The binder covers a largely helical face of LYR motif-containing protein 2 from Kickxellaceae. Methionines, a leucine, an isoleucine and a tryptophan form a greasy patch there, bordered by acidic and other polar side chains. The binder, a 71-residue miniprotein, lays its first helix along this patch and reaches one edge with its second.

Target sequence: MHCTLRLATIAATKPPPLSFQQFIQRGKVIAMYRKYMRLTKRIPDKNDKREMRQWIRGDFDRYRSETDAQKIEVLLAQATRQYKEMESGMFSML

Starting binder sequence: NSNSGSRSLIMKFFLAIKVLNYYLFSIEYMSKEEIRKEIRSGLSKFFSKEEVEKVMEYESVEDMIKAVLSL

Computed backbone of the complex, before any changes:
């Protein structure tokens, strides 16, 4: 049957001290990062594309060490606004 | 400078947006001197030293953005 459930119950019952909201927030950050990577595919020059991706990655890495959930939400909103500006401007040039 | 002369409008626009967002959103984590150093470093990957210094001579972010778009 399901012996693992009984062993987990016996194993001292210490749940991990993690916020499920922090887990969801991490998923949002990763999703936004992926949107930037998709957006930068439109840069025609290979070197420019690589350097812009490195710049964006640096921004996300610099903020990823942030542990304050409210600060992360602010940073995520800022990244989303920047994305929308870049996306909108890119389409107006096509 | 052949690199700056052939730069796509998409790329110039992305660079201008990066400059803008550094000033708007990085001030909580960085001093103005640090922000300007990061912008100079980032633009130097794409433009000549002379072109970057032309941008960095401006104090206001609005003027810097106009300068980037004109490169």
């Amino acid at each position: 049957m399901h012996c693992t459930l009984r062993l987990a119950t016996i194993a001292a019952t210490k749940p991990p001290p993690l916020s499920f909201q922090q887990f969801i927030q991490r998923g949002k950050v990763i999703a936004m990062y992926r949107k930037y990577m998709r957006l930068t595919k439109r840069i025609p020059d290979k070197n420019d594309k690589r350097e812009m991706r490195q710049w964006i990655r640096g921004d996300f890495d610099r903020y990823r060490s942030e542990t304050d959930a409210q600060k992360i939400e602010v940073l995520l909103a800022q990244a989303t606004r920047q994305y929308k500006e870049m996306e909108s401007g890119m389409f107006s040039m096509l | 400078n052949s690199n700056s002369g052939s730069r796509s409008l998409i790329m110039k626009f992305f660079l201008a947006i990066k400059v803008l967002n550094y000033y708007l959103f990085s001030i909580e984590y960085m001093s103005k001197e640090e922000i300007r150093k990061e912008i100079r470093s980032g633009l130097s990957k794409f433009f000549s030293k002379e072109e970057v210094e032309k941008v960095m001579e401006y104090e206001s972010v609005e003027d810097m953005i106009k300068a980037v778009l004109s490169l």

All structures and outcomes here are computed predictions, and real binding may differ. Each round makes one or two replacements in the parent, the best design so far.

## Round 1: Ile17 and Leu20

In the binder's first helix, Ile17 goes to Glu and Leu20 to Val. Ile17 rests against the target's Gln82, Glu85 and Met86, while Leu20 only grazes Glu85. The pair appears to impair predicted binding, and the variant cannot be placed reliably on the target. A new carboxylate beside Glu85 may be repelled, though the valine could also contribute.

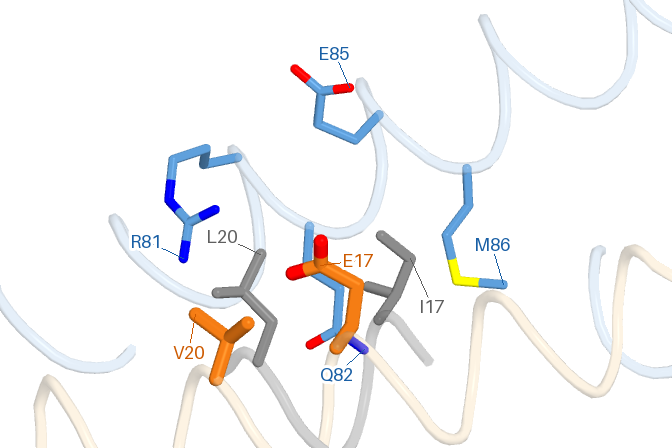
Ile17 to Glu and Leu20 to Val, with old side chains gray, new ones orange, and the target's Arg81, Gln82, Glu85 and Met86 blue. Throughout, dashed lines are the polar contacts of just the one model drawn; the text follows the consensus of the predictions, so the two can differ.

## Round 2: Leu9

Leu9 to Gln changes a binder residue that just brushes the target's Met93. At first pass, the replacement seems neutral for modelled binding, so the parent stays. Glutamine brushes Met93 too, suggesting that this marginal contact does not need a hydrophobic side chain.

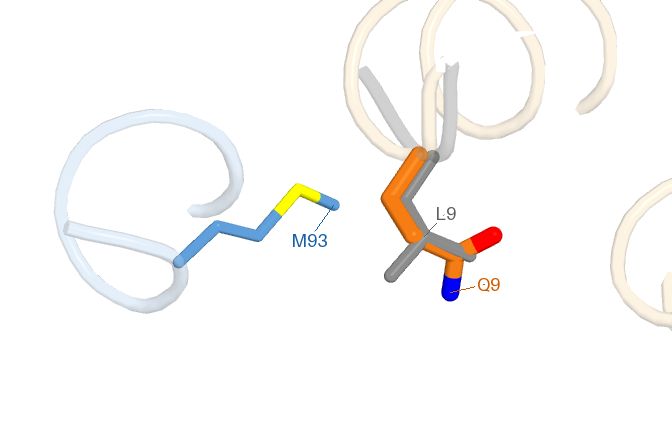
Leu9 to Gln beside the target's Met93.

## Round 3: Ile17

Ile17 to Thr revisits the binder's contact with target Gln82, Glu85 and Met86. All told, the variant is predicted to bind more weakly. No dependable pose emerges. Threonine is branched like isoleucine but smaller and more polar, so it probably covers Met86 less well.

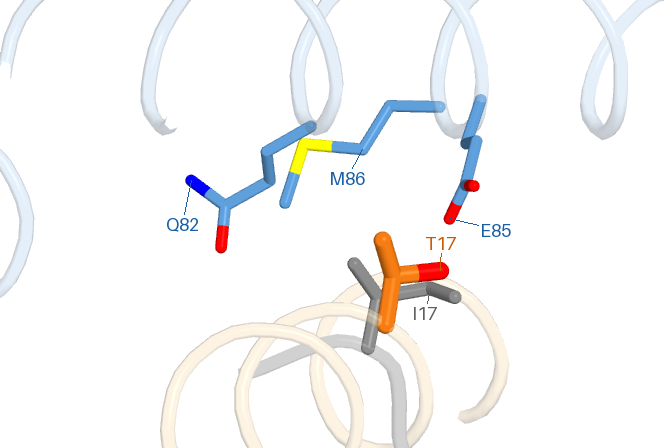
Ile17 to Thr with the target's Gln82, Glu85 and Met86.

## Round 4: Phe14 and Phe25

The binder takes Phe14 to Gly and Phe25 to Asn. Phe14 nestles among target Leu39, Ile43, Met86 and Met90, and Phe25 lies against Gln78. It would seem that the pair leaves predicted affinity far lower, with no convincing complex. Emptying the hydrophobic pocket is a likely cause, and glycine may loosen the helix, but the loss of Phe25 cannot be separated out.

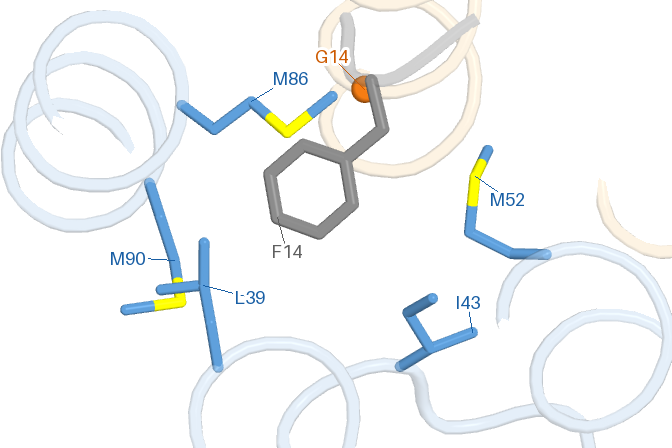
Phe14 to Gly, overlaid on the parent's pose, among target Leu39, Ile43, Met86 and Met90.

## Round 5: Phe14 and Tyr22

Phe14 to Trp enlarges the binder's ring in that same pocket, while Tyr22 to Asn removes a ring lying on target Trp55. Together they appear to weaken computed binding. The binder shifts: Trp14 meets target Tyr36, Met52, Trp55, Ile56 and Met86, Asn22 finds no lasting partner, and binder Arg7 loses its salt bridge to target Asp48. Tryptophan may be too large for the original pocket.

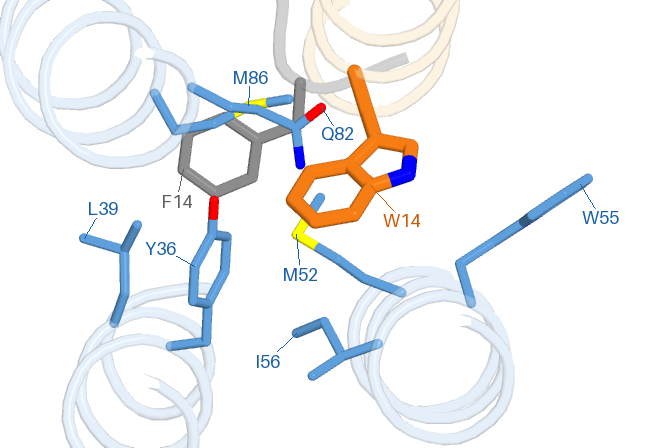
Phe14 to Trp with target Tyr36, Leu39, Met52, Trp55, Ile56 and Met86.

## Round 6: Tyr22 and Phe25

Tyr22 to Ala and Phe25 to Ser shorten the binder side chains that meet target Trp55 and Gln78, respectively. On a quick look, they seem to hurt predicted binding. The docking becomes uncertain, perhaps because one or both rings hold down this end of the helix.

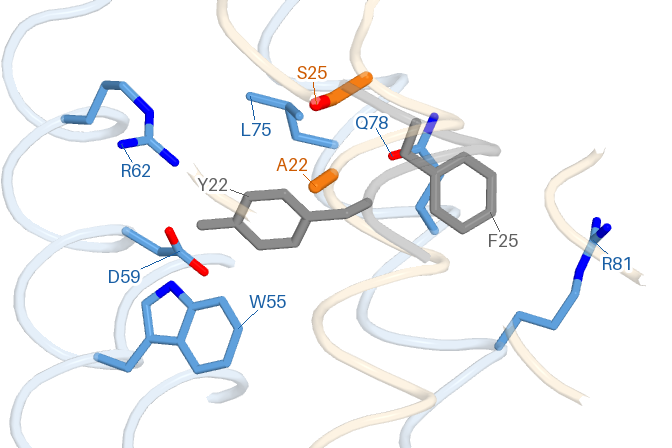
Tyr22 to Ala and Phe25 to Ser near target Trp55, Asp59, Gln78 and Arg81.

## Round 7: Gly42

Gly42 to Leu adds a side chain where the binder's second helix skims target Trp55. Overall, the variant is expected to bind less tightly, and it has no well-defined pose. There may be too little room for leucine beside the tryptophan.

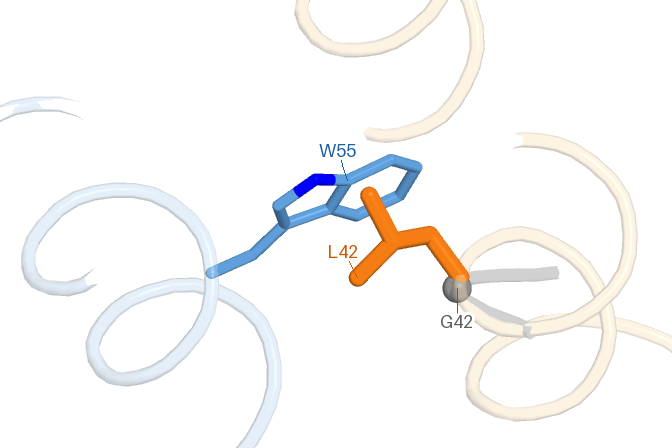
Gly42 to Leu, overlaid on the parent's pose, beside target Trp55.

## Round 8: Arg7 and Phe13

Arg7 to Glu reverses the charge of a binder loop residue paired with target Asp48. Phe13 to Leu trims a side chain spanning target Glu85, Met86, Gly89 and Met93. Modelled affinity would seem to end up much lower, and no trustworthy pose remains. Repulsion from Asp48 and reduced hydrophobic coverage are both plausible causes.

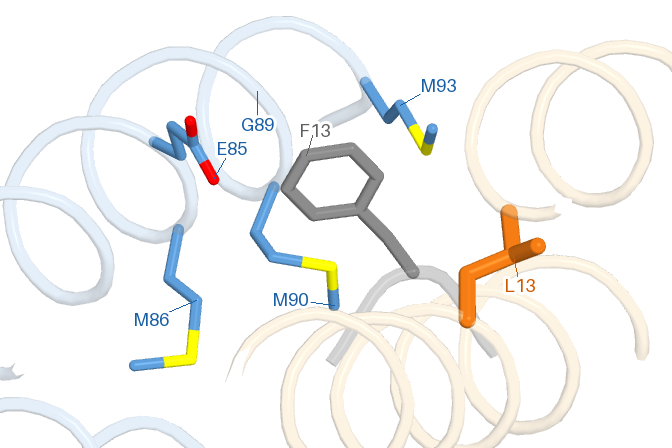
Phe13 to Leu with target Glu85, Met86, Gly89, Met90 and Met93.

## Round 9: Lys18 and Tyr29

The binder receives Lys18 to Asn and Tyr29 to Ser. Lys18 stretches across target Met52, Trp55 and Met86 to form a salt bridge with Asp59, whereas Tyr29 has no consistent target contact. The pair appears to impair predicted binding severely, leaving the binder's placement unresolved. Asparagine lacks lysine's reach and charge, a likely explanation, although Tyr29 might matter to the fold.

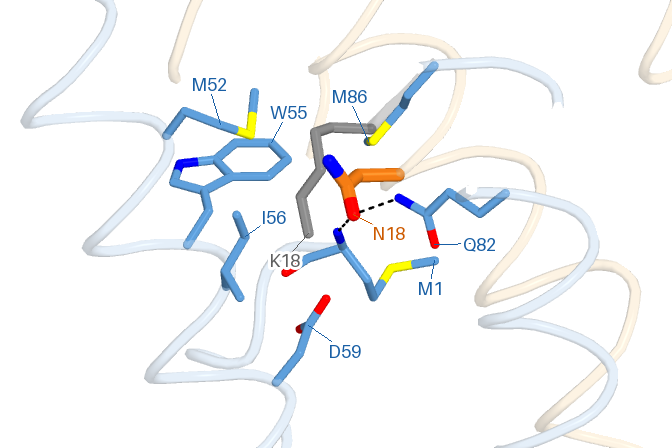
Lys18 to Asn with target Met52, Trp55, Asp59 and Met86.

## Round 10: Arg7 and Leu9

Arg7 to Pro and Leu9 to Ile alter the binder's salt bridge to target Asp48 and its faint contact with Met93. At a glance, they seem to hurt computed binding. No reliable complex forms in the prediction. Since position 9 tolerates glutamine, the lost charge or proline's rigidity is the likelier cause.

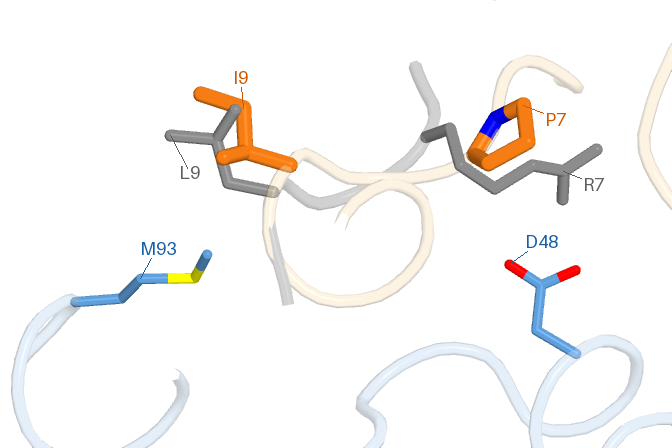
Arg7 to Pro and Leu9 to Ile with target Asp48 and Met93.

## Round 11: Arg7

Arg7 to Tyr changes only the binder residue paired with target Asp48. On balance, the variant is predicted to bind more weakly, and its position is uncertain. A large, neutral side chain apparently cannot stand in for the positive charge.

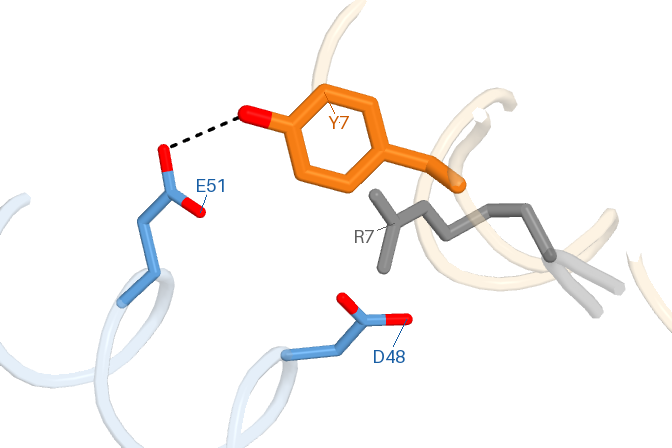
Arg7 to Tyr near target Asp48 and Glu51.

## Round 12: Leu43

Leu43 to Phe enlarges a residue of the binder's second helix that hardly reaches target Trp55. It would seem that this leaves expected affinity lower. Without a credible pose, the contacts offer no explanation, though the ring might crowd the binder's own core.

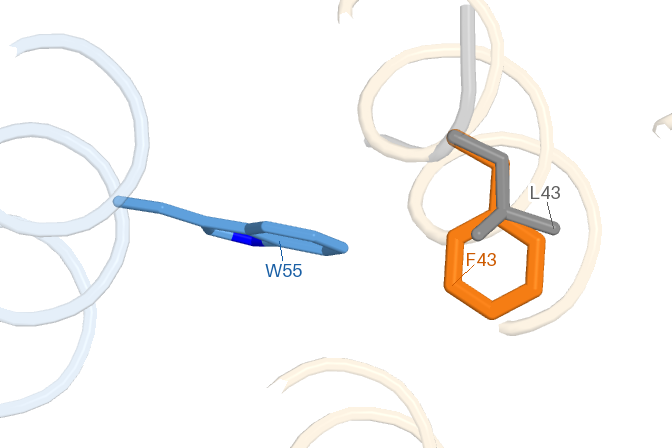
Leu43 to Phe beside target Trp55.

## Round 13: Ile10 and Leu15

In the binder's first helix, Ile10 goes to Pro and Leu15 to Ala. Ile10 leans on target Met90, and Leu15 on Met52 and Trp55. The replacements appear to impair modelled binding. In a shifted pose, Pro10 meets Met93 and Ala15 keeps only Trp55. The binder's loop gains polar bonds to target Asp48 and Glu51, which presumably fail to repay the lost hydrophobic packing.

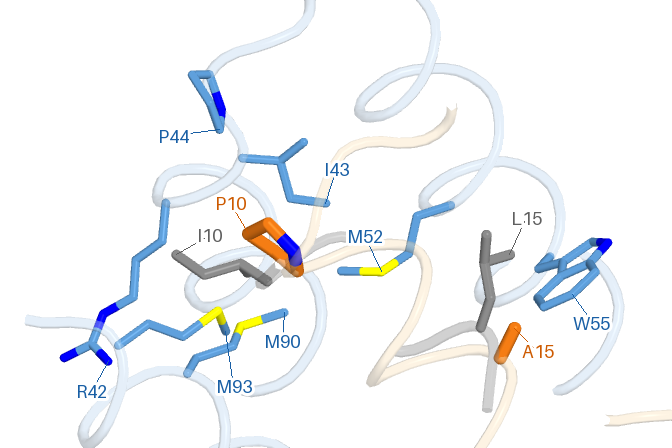
Ile10 to Pro and Leu15 to Ala with target Met52, Trp55, Met90 and Met93.

## Round 14: Lys45

Lys45 to Gln neutralizes a residue of the binder's second helix that lies against target Glu51. At first pass, it seems to help predicted binding, and the variant becomes the parent. Gln45 makes no persistent target contact, but the pose moves. Binder Arg7 gains a salt bridge to Glu51, Met11 also reaches Glu51, and Leu9 settles onto target Met93, while other contacts lapse, including Ile10's with target Met90. The benefit may therefore be indirect.

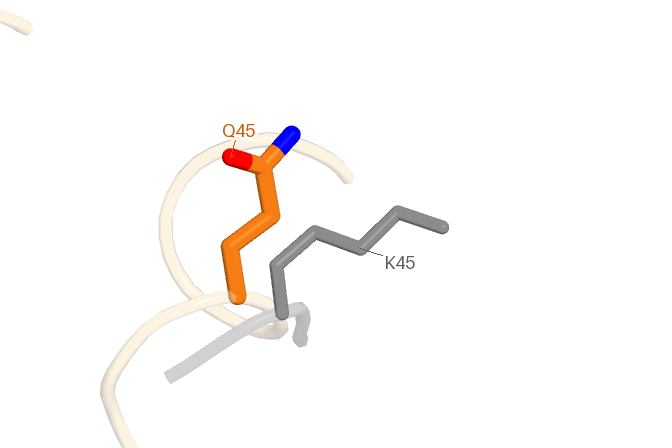
Lys45 to Gln, with the old binder overlaid on the new pose and no target residue near enough to draw.

## Round 15: Ile10 and Met11

The binder takes Ile10 to Leu and Met11 to Leu. In this parent, Ile10 touches target Arg42, and Met11 touches Ile43, Asp48, Glu51 and Met52. All told, the variant is predicted to bind more strongly, and both replacements are kept. Leu10 reaches target Arg42, Ile43 and Met90, while Leu11 retains only Asp48. Binder Tyr22 gains packing and a hydrogen bond with target Trp55, though Arg7 loses its bridge to Glu51. Leucine's shape and preference for helices may seat this segment better, but neither replacement is tested alone.

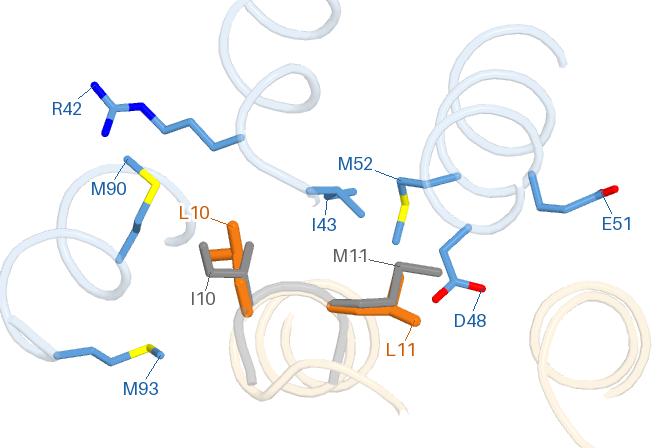
Ile10 to Leu and Met11 to Leu with target Arg42, Ile43, Asp48, Met52 and Met90.

## Round 16: Ser8 and Gly42

Ser8 to Phe and Gly42 to Trp add rings where the binder meets target Pro44 and skims Trp55, respectively. They would seem to leave computed affinity far lower, with no secure pose. Crowding at position 42 would fit the earlier leucine result, and Phe8 may add to it.

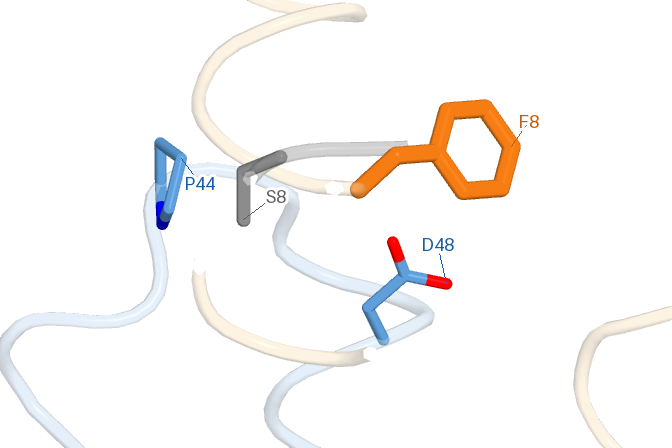
Ser8 to Phe, overlaid on the parent's pose, near target Pro44 and Asp48.

## Round 17: Lys18 and Phe46

Lys18 to Gln and Phe46 to Lys change two binder residues that both lie on target Met52 and Trp55. Lys18 also reaches target Met86 and Asp59, and Phe46 reaches Asp48 and Glu51. The pair appears to weaken predicted binding sharply, and the binder cannot be positioned with confidence. Losing the Asp59 salt bridge, the aromatic cover, or both could explain this.

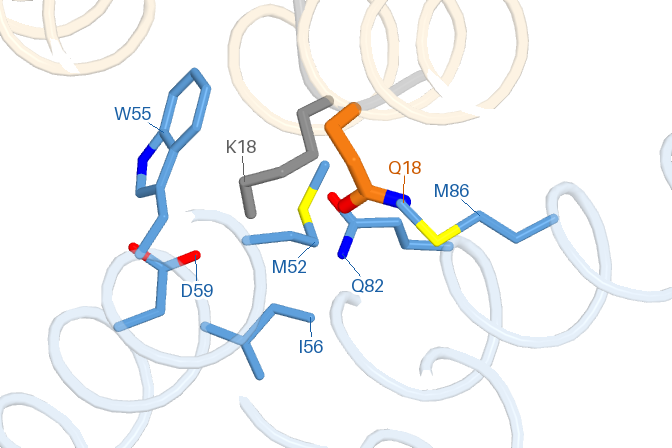
Lys18 to Gln, overlaid on the parent's pose, with target Met52, Trp55, Asp59 and Met86.

## Round 18: Arg7 and Leu9

Arg7 to Lys and Leu9 to Pro change the binder residues that pair with target Asp48 and rest on Met93. On a quick look, they seem to help modelled binding, and both carry forward. Lys7 preserves the salt bridge, while Pro9 only grazes Met93. Proline often suits the start of a helix and may steady this one, but the contacts do not explain the gain.

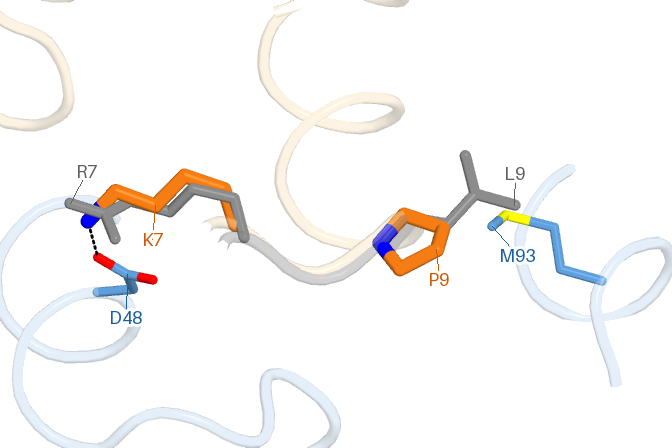
Arg7 to Lys and Leu9 to Pro with target Asp48 and Met93.

## Round 19: Ser26 and Phe46

The binder receives Ser26 to Arg and Phe46 to His. Ser26 scarcely meets target Gln78, whereas Phe46 covers Asp48, Glu51, Met52 and Trp55. Overall, the variant is expected to bind far more weakly. Arg26 hydrogen-bonds to Gln78, but His46 merely brushes Trp55, and the pose shifts so that binder Lys7 trades Asp48 for Glu51. The smaller, more polar histidine probably gives up more than the new bond supplies.

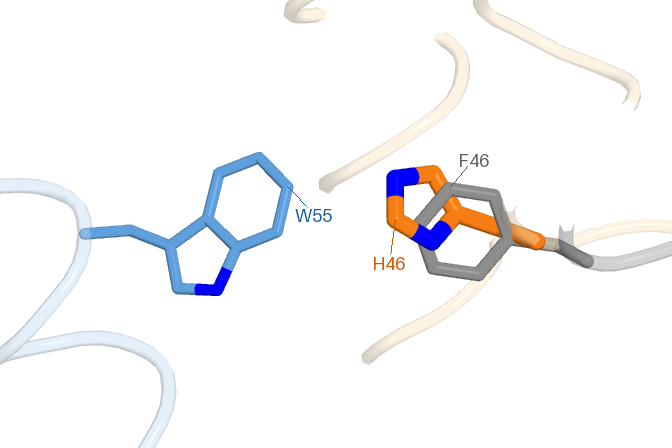
Phe46 to His beside target Trp55, with the old binder overlaid on the new pose.

## The resulting design

The best design carries Arg7 to Lys, Leu9 to Pro, Ile10 to Leu, Met11 to Leu and Lys45 to Gln. It is predicted to bind far better than the starting binder, with a confidently modelled interface.

Final binder sequence: NSNSGSKSPLLKFFLAIKVLNYYLFSIEYMSKEEIRKEIRSGLSQFFSKEEVEKVMEYESVEDMIKAVLSL

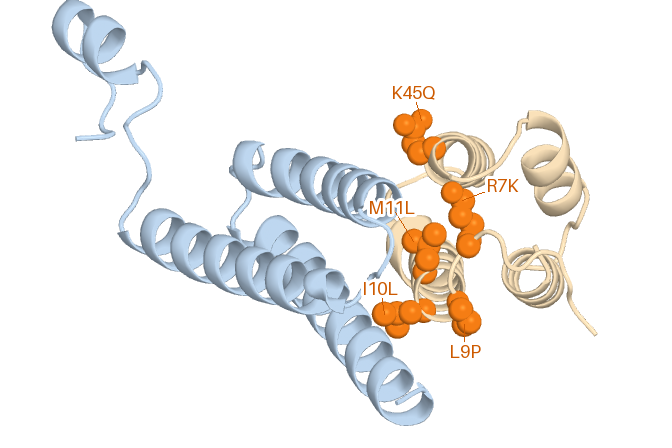
The final complex, with the target pale blue, the binder pale orange and the replaced side chains as orange spheres.

The predictions favor a binder with a continuous hydrophobic face. Phe14 fills the pocket of target Leu39, Ile43, Met86 and Met90, flanked by binder Leu10, Phe13 and Ile17. Binder Leu15 and Phe46 cover target Met52 and Trp55, and the rings of Tyr22 and Phe25 extend the interface from Trp55 to Gln78. Positive side chains suit the acidic border, with binder Lys7 facing target Asp48 and Lys18 facing Asp59. Many of these preferences are inferred from paired replacements, whereas the advantage of glutamine over lysine at binder position 45 is seen on its own.

Binder position 9 tolerates variety. Elsewhere, the predictions argue against shrinking the interface aromatics, enlarging Phe14, making position 17 or 46 polar, removing the positive charge at 7 or 18, and adding bulk at 42 or 43 beside the target's Trp55.